Editing a nanobody against a BON domain protein

The surface this nanobody covers is a stretch of helix, the strands beside it and a short connecting loop on a BON domain-containing protein from a Planctomycetales bacterium. Every structure here is a model, and every verdict on binding is a prediction drawn from a model, with nothing measured.

Target sequence: MMTAEPTKPARHSPADIAASILRDSSYQPIRALKCSFRDGVLTIEGRLPNFHMNQLALTAVQDIEGVARIDNKVDVAR

Starting nanobody: QVQLVESGGGLVQAGGSLKVSCAASGRTFSILTMAWFRQAPGKEREFVSGINLGGRTKYADSVKGRFTISRDNTKNTVSLQMDSLKPEDTAVYYCAADDYFDLRFEREEYYDYWGQGTQVTVSS

Modelled complex:
């Protein structure tokens, strides 16, 4: 994933933090989402069964330091 | 394609209140952030307030405590309740929206969709 940001080596990039948050979800489709981060933008990708779950995922990762915007690339099935 | 239409502007006396609203139509399911900007004659357009689909809000310092932004997701409407109005609040108020779930709201270049504006005039 990332190496573009000129930061101190850290164990927990915004993408890693987001992935950890989503993996703690009670909902398997949310746990399977992929995260990447570049230039202040957190991207989440994958498939979810409905918009409500998409909103839950977005809200779950909104408080991560360094993130200015979330790019929602989730495909909402059906 | 999204269309934004503002309403509720008008003339009000200083100290008074006014509510402006913005209705989104078209492909509105992709809209994740909405905001209000304003432009007074001879000045640059400035950020007033923003709100994302998760309910996070931000206000410009000059309106904090006097203005309240709200969003009705079932009607795809964002509103701005403006209390304790001052003559310096006189401006055209513009609704804006974009497809990102924004956490910082104030940059004009973030917003892809804009309404035509509604005039708010505050008399002394």

Numbering runs sequentially along each chain and follows no antibody scheme. The binder's CDR3 lies along target residues A68 to D71, pairing backbone to backbone, while CDR2 sits near the helix. Each variant is made from the parent sequence, meaning the best design so far, and compared with it.

1. Would D98→R/Y100→V/D102→L be expected to raise or lower binding? The binder's D98 and D102 both form salt bridges with target R69, and Y100 rests against V41, R69 and D71. Lower it sharply, most likely. The variant finds no reliable pose. Removing both acids and putting a positive charge near R69 could explain this, though the smaller residue at 100 may contribute.

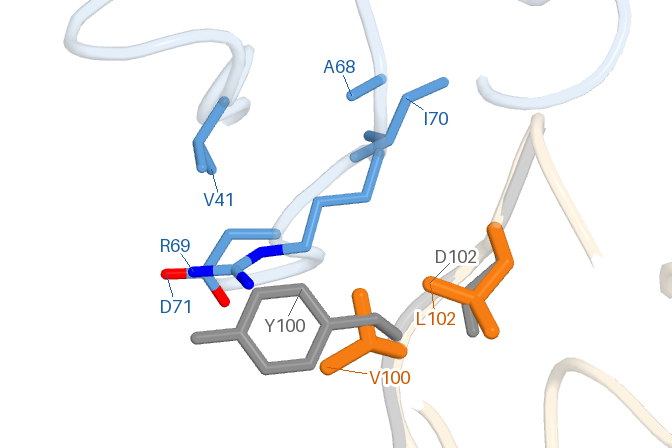
Y100→V and D102→L near target V41, R69 and D71, with old side chains gray, new ones orange and target residues blue. The close-ups each come from a single predicted structure, whose polar contacts are dashed; the discussion ignores those that don't recur across predictions.

2. How does L53→S/Y100→G/Y110→F fare? In the parent sequence, L53 in CDR2 touches target F51, Y100 covers the strands, and Y110 lies against R69 and hydrogen-bonds to it through the backbone. It is predicted to fare much worse, with no dependable placement. Glycine removes the whole side chain at 100, a plausible cause that cannot be separated from the other edits.

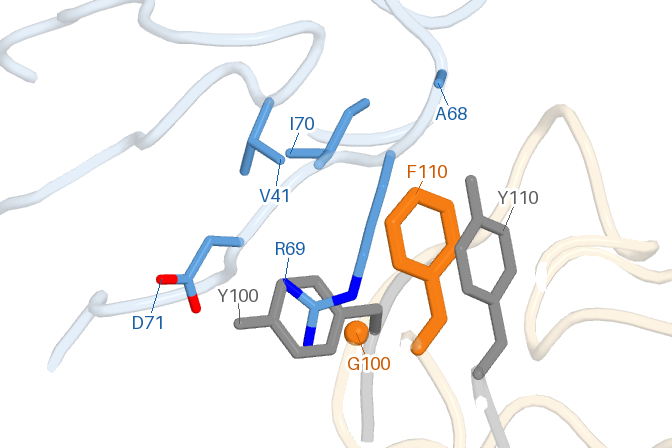
Y110→F and Y100→G beside target V41, R69 and D71.

3. Is L32→D/D98→T/F101→L a downgrade? L32 in CDR1 only grazes target N72, D98 pairs with R69, and F101 nestles against L58, Q62 and I70 while its backbone bonds to I70. Yes, a large predicted downgrade. The pose becomes uncertain, perhaps because an acid is taken from R69 just as the side chain between helix and strand changes shape.

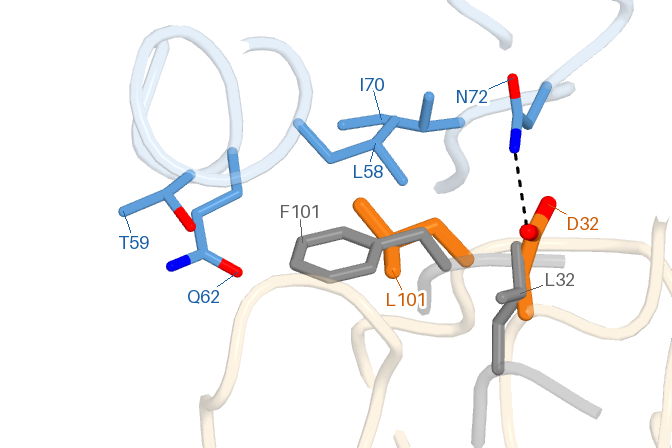
F101→L and L32→D with target L58, Q62, I70 and N72.

4. With D98→P/R104→W, would the binder hold on more firmly? D98 offsets the charge of target R69, and R104 both touches A68 and shares a backbone hydrogen bond with it. No, far less firmly, the prediction says, and no convincing pose emerges. Proline cannot form the salt bridge and may distort CDR3, while tryptophan may be too bulky here.

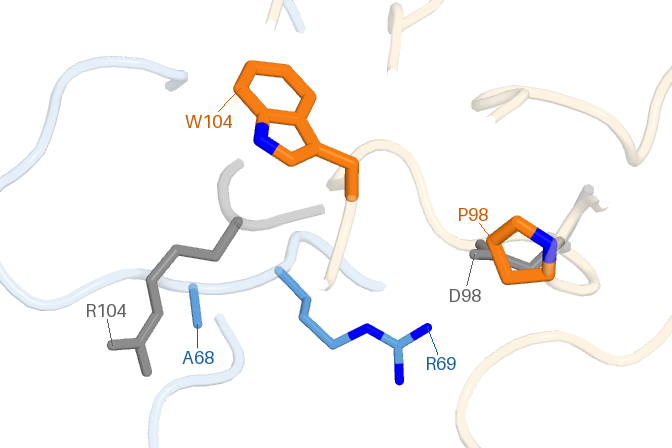
R104→W and D98→P near target A68 and R69, with the variant laid onto the earlier design's pose.

5. Where does F29→W/F101→S/Y110→V rank? F29 in CDR1 has no steady partner, F101 sits against target L58, Q62 and I70, and Y110 flanks R69. Far below the parent sequence in predicted binding. With no trustworthy pose to inspect, one can only infer that small, polar serine leaves a hydrophobic patch bare and valine covers less of R69.

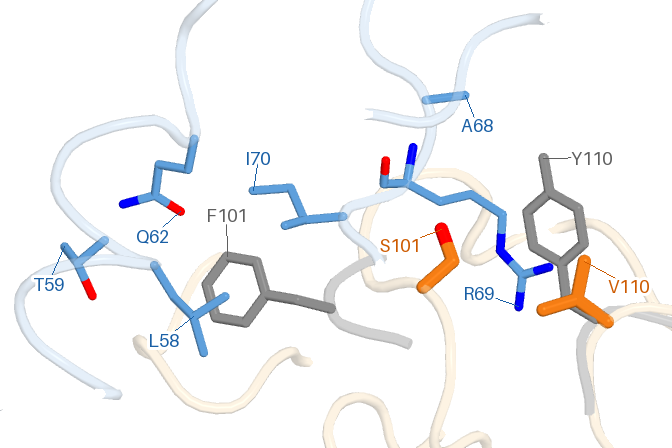
F101→S and Y110→V near target L58, Q62, R69 and I70, overlaid on the earlier design's pose.

6. Is L53→I/R104→D/Y110→N expected to keep, gain or lose binding? The original residues meet target F51, A68 and R69, respectively. It is likely to lose a great deal. I53 shifts to target Q55 and N110 retains the contacts with R69, but D104 hardly reaches A68 and loses its backbone bond. The binder's L103 also leaves I70, so a loosened pairing with the target's backbone may be responsible.

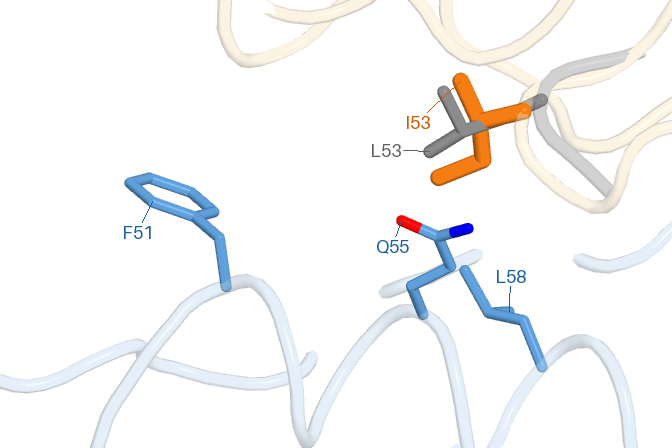
L53→I beside target F51, Q55 and L58.

7. Should R56→S/F101→Y/D102→N raise or lower binding? R56 in CDR2 forms a salt bridge with target D63, D102 forms one with R69, and F101 lies between helix and strand. Lower it greatly, by prediction, leaving no settled pose. Two salt bridges are removed, but tyrosine's added hydroxyl may also fit poorly near target L58 and I70; this variant cannot tell these causes apart.

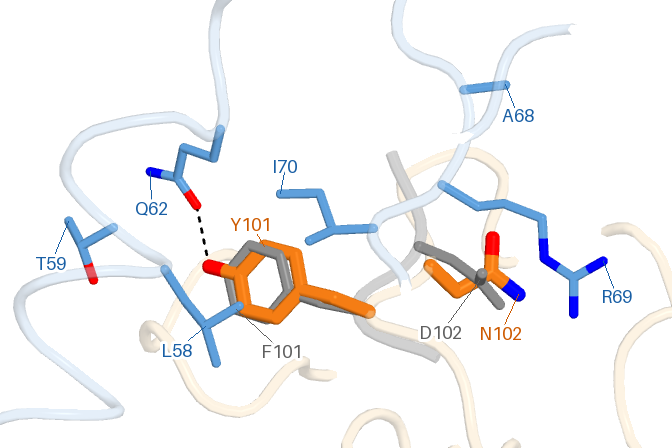
F101→Y and D102→N among target L58, Q62, R69 and I70.

8. How does L32→M/Y100→H/F101→Y compare with the parent sequence? L32 brushes target N72, while the neighbouring rings at 100 and 101 cover V41, R69 and D71, and L58, Q62 and I70, respectively. It fares much worse in the model, which cannot place it with confidence. Both rings become more polar, which may suit these partly hydrophobic surfaces poorly.

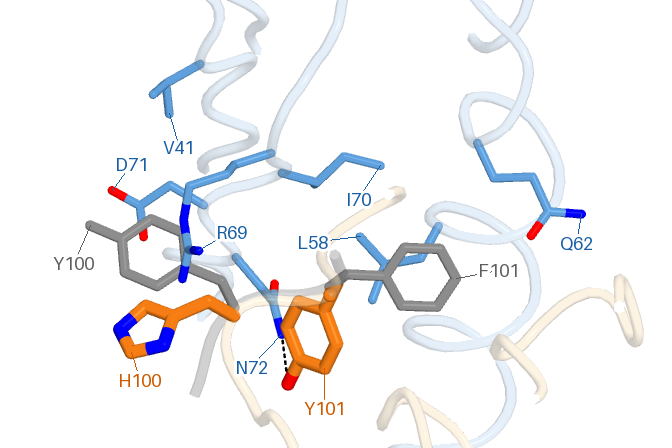
F101→Y and Y100→H with target V41, L58, Q62, R69 and I70.

9. Does Y100→F/D102→N/L103→I count as a downgrade? Y100 lies over the target's strands, D102 pairs with R69, and L103 touches Q62, V67, A68 and I70, with a backbone bond to A68. No, it is a predicted upgrade and becomes the parent sequence. F100 keeps the same partners, N102 hydrogen-bonds to R69, and I103 retains Q62, A68 and the backbone bond. The contacts do not explain the gain, though branched isoleucine may favor an extended backbone. The salt bridge at 102 appears dispensable.

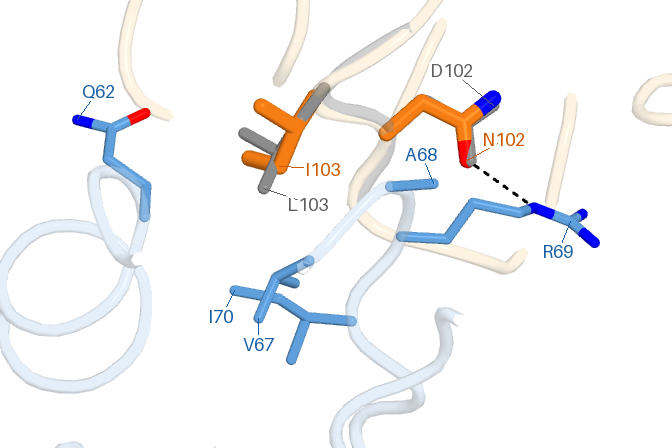
L103→I and D102→N beside target Q62, A68, R69 and I70.

10. Would F101→M/R104→V give a firmer grip? F101 contacts target L58, Q62 and I70, R104 contacts A68, and each makes a backbone hydrogen bond. Yes, a firmer one is predicted, and both edits are carried forward. The two bonds survive, with M101 against L58 and Q62 and V104 against A68. Flexible methionine may fit better, or valine may help by favoring a strand shape and removing a positive charge near R69.

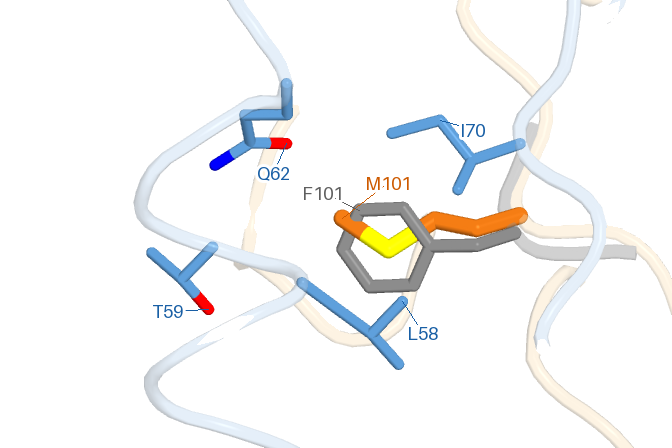
F101→M with target L58, T59, Q62 and I70.

11. How should G54→E/R56→T/F100→R be ranked? In CDR2, the backbone of G54 bonds to target Q62 and R56 pairs with D63; F100 now covers V41, R69, I70 and D71. Well below the parent sequence, with a large predicted loss. E54 hydrogen-bonds to T59 and T56 to Q62. R100 gains a salt bridge with D71, but leaves V41 and I70 and brings its charge close to R69, which may outweigh the new bonds.

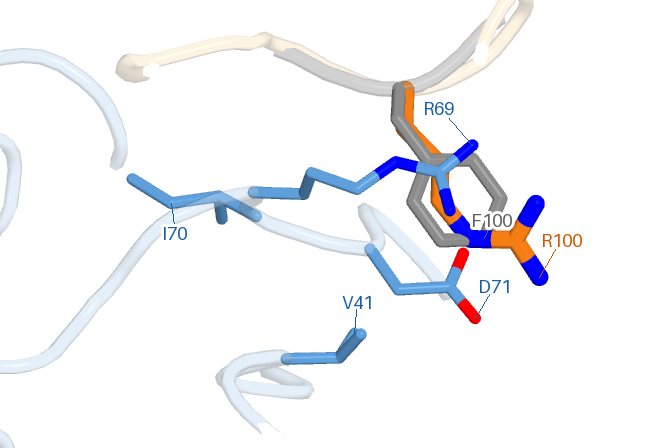
F100→R over target V41, R69, I70 and D71.

12. Will F100→Y/I103→T/Y110→R keep, gain or lose binding? F100 spans the target's strands, I103 touches Q62, V67 and A68, and Y110 lies along R69. A heavy loss is expected. Y100 gives up I70, T103 trades its packing for hydrogen bonds to the backbone of V67 and A68, and R110 sets a like charge beside R69. The binder's V104 also loses its bond to A68. Repulsion and reduced hydrophobic contact probably both matter.

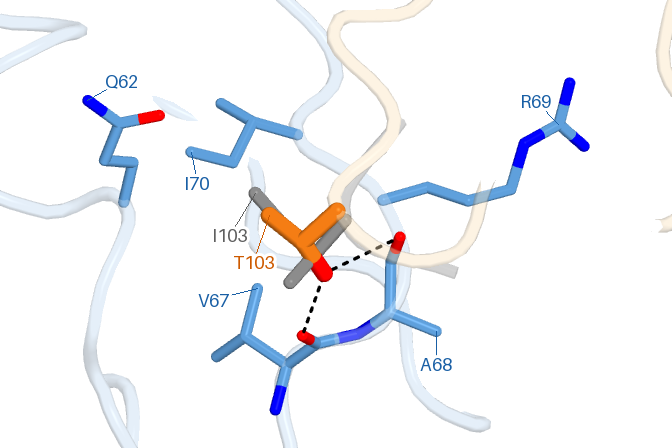
I103→T next to target Q62, V67 and A68.

13. Is F29→G/G54→Y/V104→W expected to raise or lower binding? F29 skims target F51, G54 bonds to Q62, and V104 pairs with A68. Lower it severely, most likely. No reliable pose is found, as with the earlier tryptophan at 104. That ring may crowd the backbone pairing, although neither variant tests it alone.

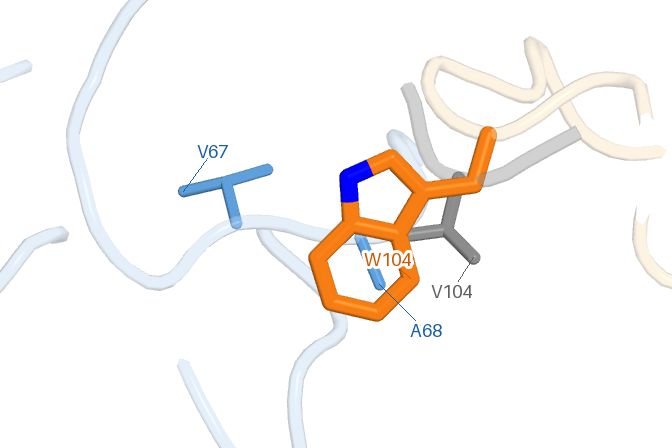
V104→W beside target V67 and A68.

14. How does R56→H/Y110→A fare? R56 holds the salt bridge to target D63, and Y110 both covers R69 and bonds to it. Much worse, as modelled. H56 still hydrogen-bonds to D63 and touches Q62, whereas A110 scarcely meets R69. Losing the ring along that arginine seems the likelier cause.

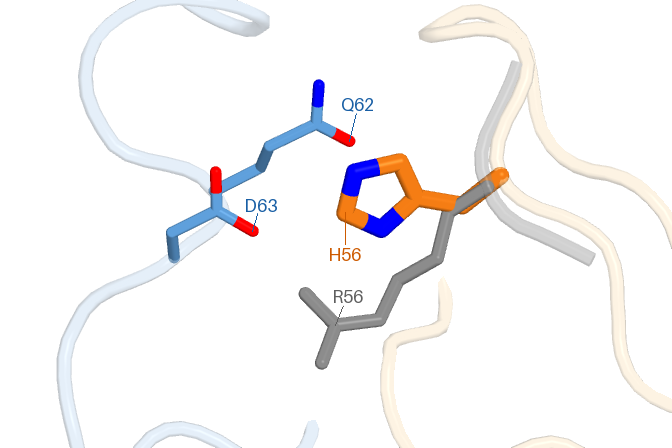
R56→H near target Q62 and D63.

15. Should F29→S/G54→L/R56→G be considered a downgrade? F29 is only just in reach of target F51, G54 offers a backbone bond to Q62, and R56 pairs with D63. No, a predicted upgrade, and it takes over as the parent sequence. S29 and G56 make no lasting contact, but L54 settles against Q55, L58 and T59 on the helix. The binder's L53 leaves Q55, M101 trades Q62 for I70, and N102 now rests on R69 without a hydrogen bond. The new helix packing plausibly outweighs the lost polar contacts, though no edit is isolated.

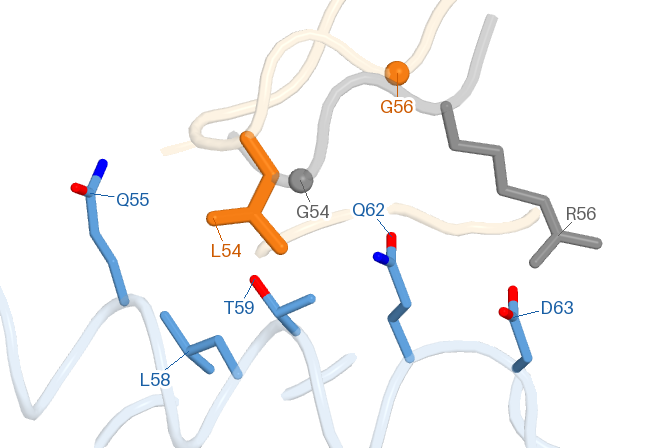
G54→L and R56→G along target Q55, L58, T59, Q62 and D63.

16. With L54→G/F100→Y/Y110→W, would the binder hold more firmly? L54 lies on the target's helix, F100 on its strands and Y110 against R69. No, less firmly by prediction, so the parent sequence stays. G54 regains the bond to Q62 but loses the helix packing, and neighbouring L53 returns to Q55. Y100 loses I70, W110 touches R69 without the backbone bond, and N102 slips off R69. Any of these losses could contribute.

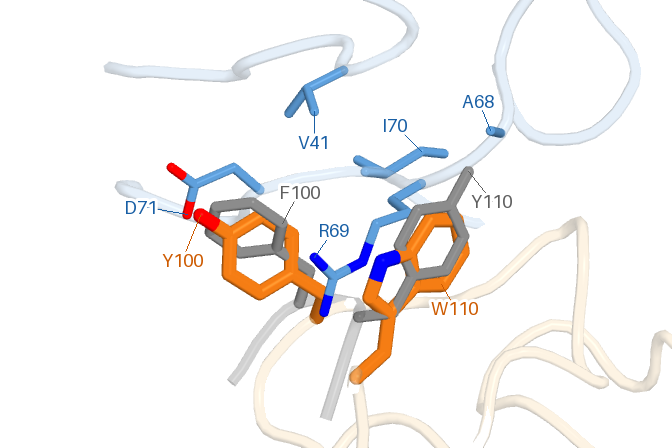
F100→Y and Y110→W around target V41, R69, I70 and D71.

The best design overall is variant 15, which carries F29→S/G54→L/R56→G/Y100→F/F101→M/D102→N/L103→I/R104→V. It has a confidently modelled interface and is predicted to bind far better than the starting nanobody.

Final sequence: QVQLVESGGGLVQAGGSLKVSCAASGRTSSILTMAWFRQAPGKEREFVSGINLLGGTKYADSVKGRFTISRDNTKNTVSLQMDSLKPEDTAVYYCAADDFMNIVFEREEYYDYWGQGTQVTVSS

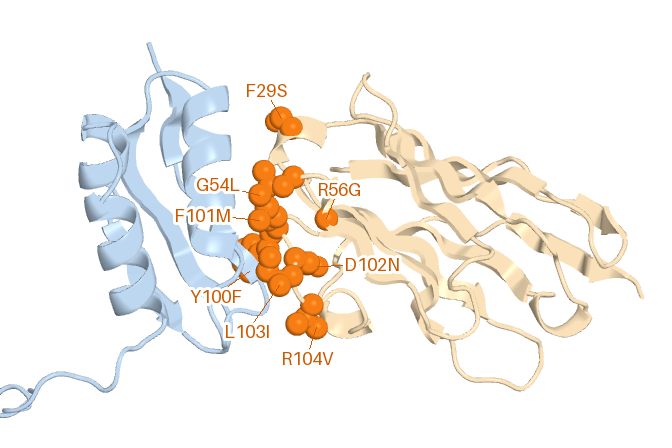
The whole final complex, with the target pale blue, the binder pale orange and side chains that differ from the start as orange spheres.

What does this target want from a binder? The predictions favor a CDR3 whose backbone pairs with target I70 through position 101 and with A68 through 103 and 104, carrying nonpolar side chains. These are phenylalanine at 100 over V41 and the strand, methionine at 101 against L58 and I70, and branched isoleucine and valine at 103 and 104. Target R69 is best served by aspartate at 98 and tyrosine at 110, with neutral asparagine sufficient at 102. In CDR2, leucine at 54 covers the helix, and the salt bridge to D63 can be spared.

The predictions disfavor positive charges near R69, replacing D98 or Y110, small or polar residues at 100 and 101, threonine at 103, and tryptophan or aspartate at 104. Since every variant combines edits, these preferences are inferred from recurring patterns and modelled contacts.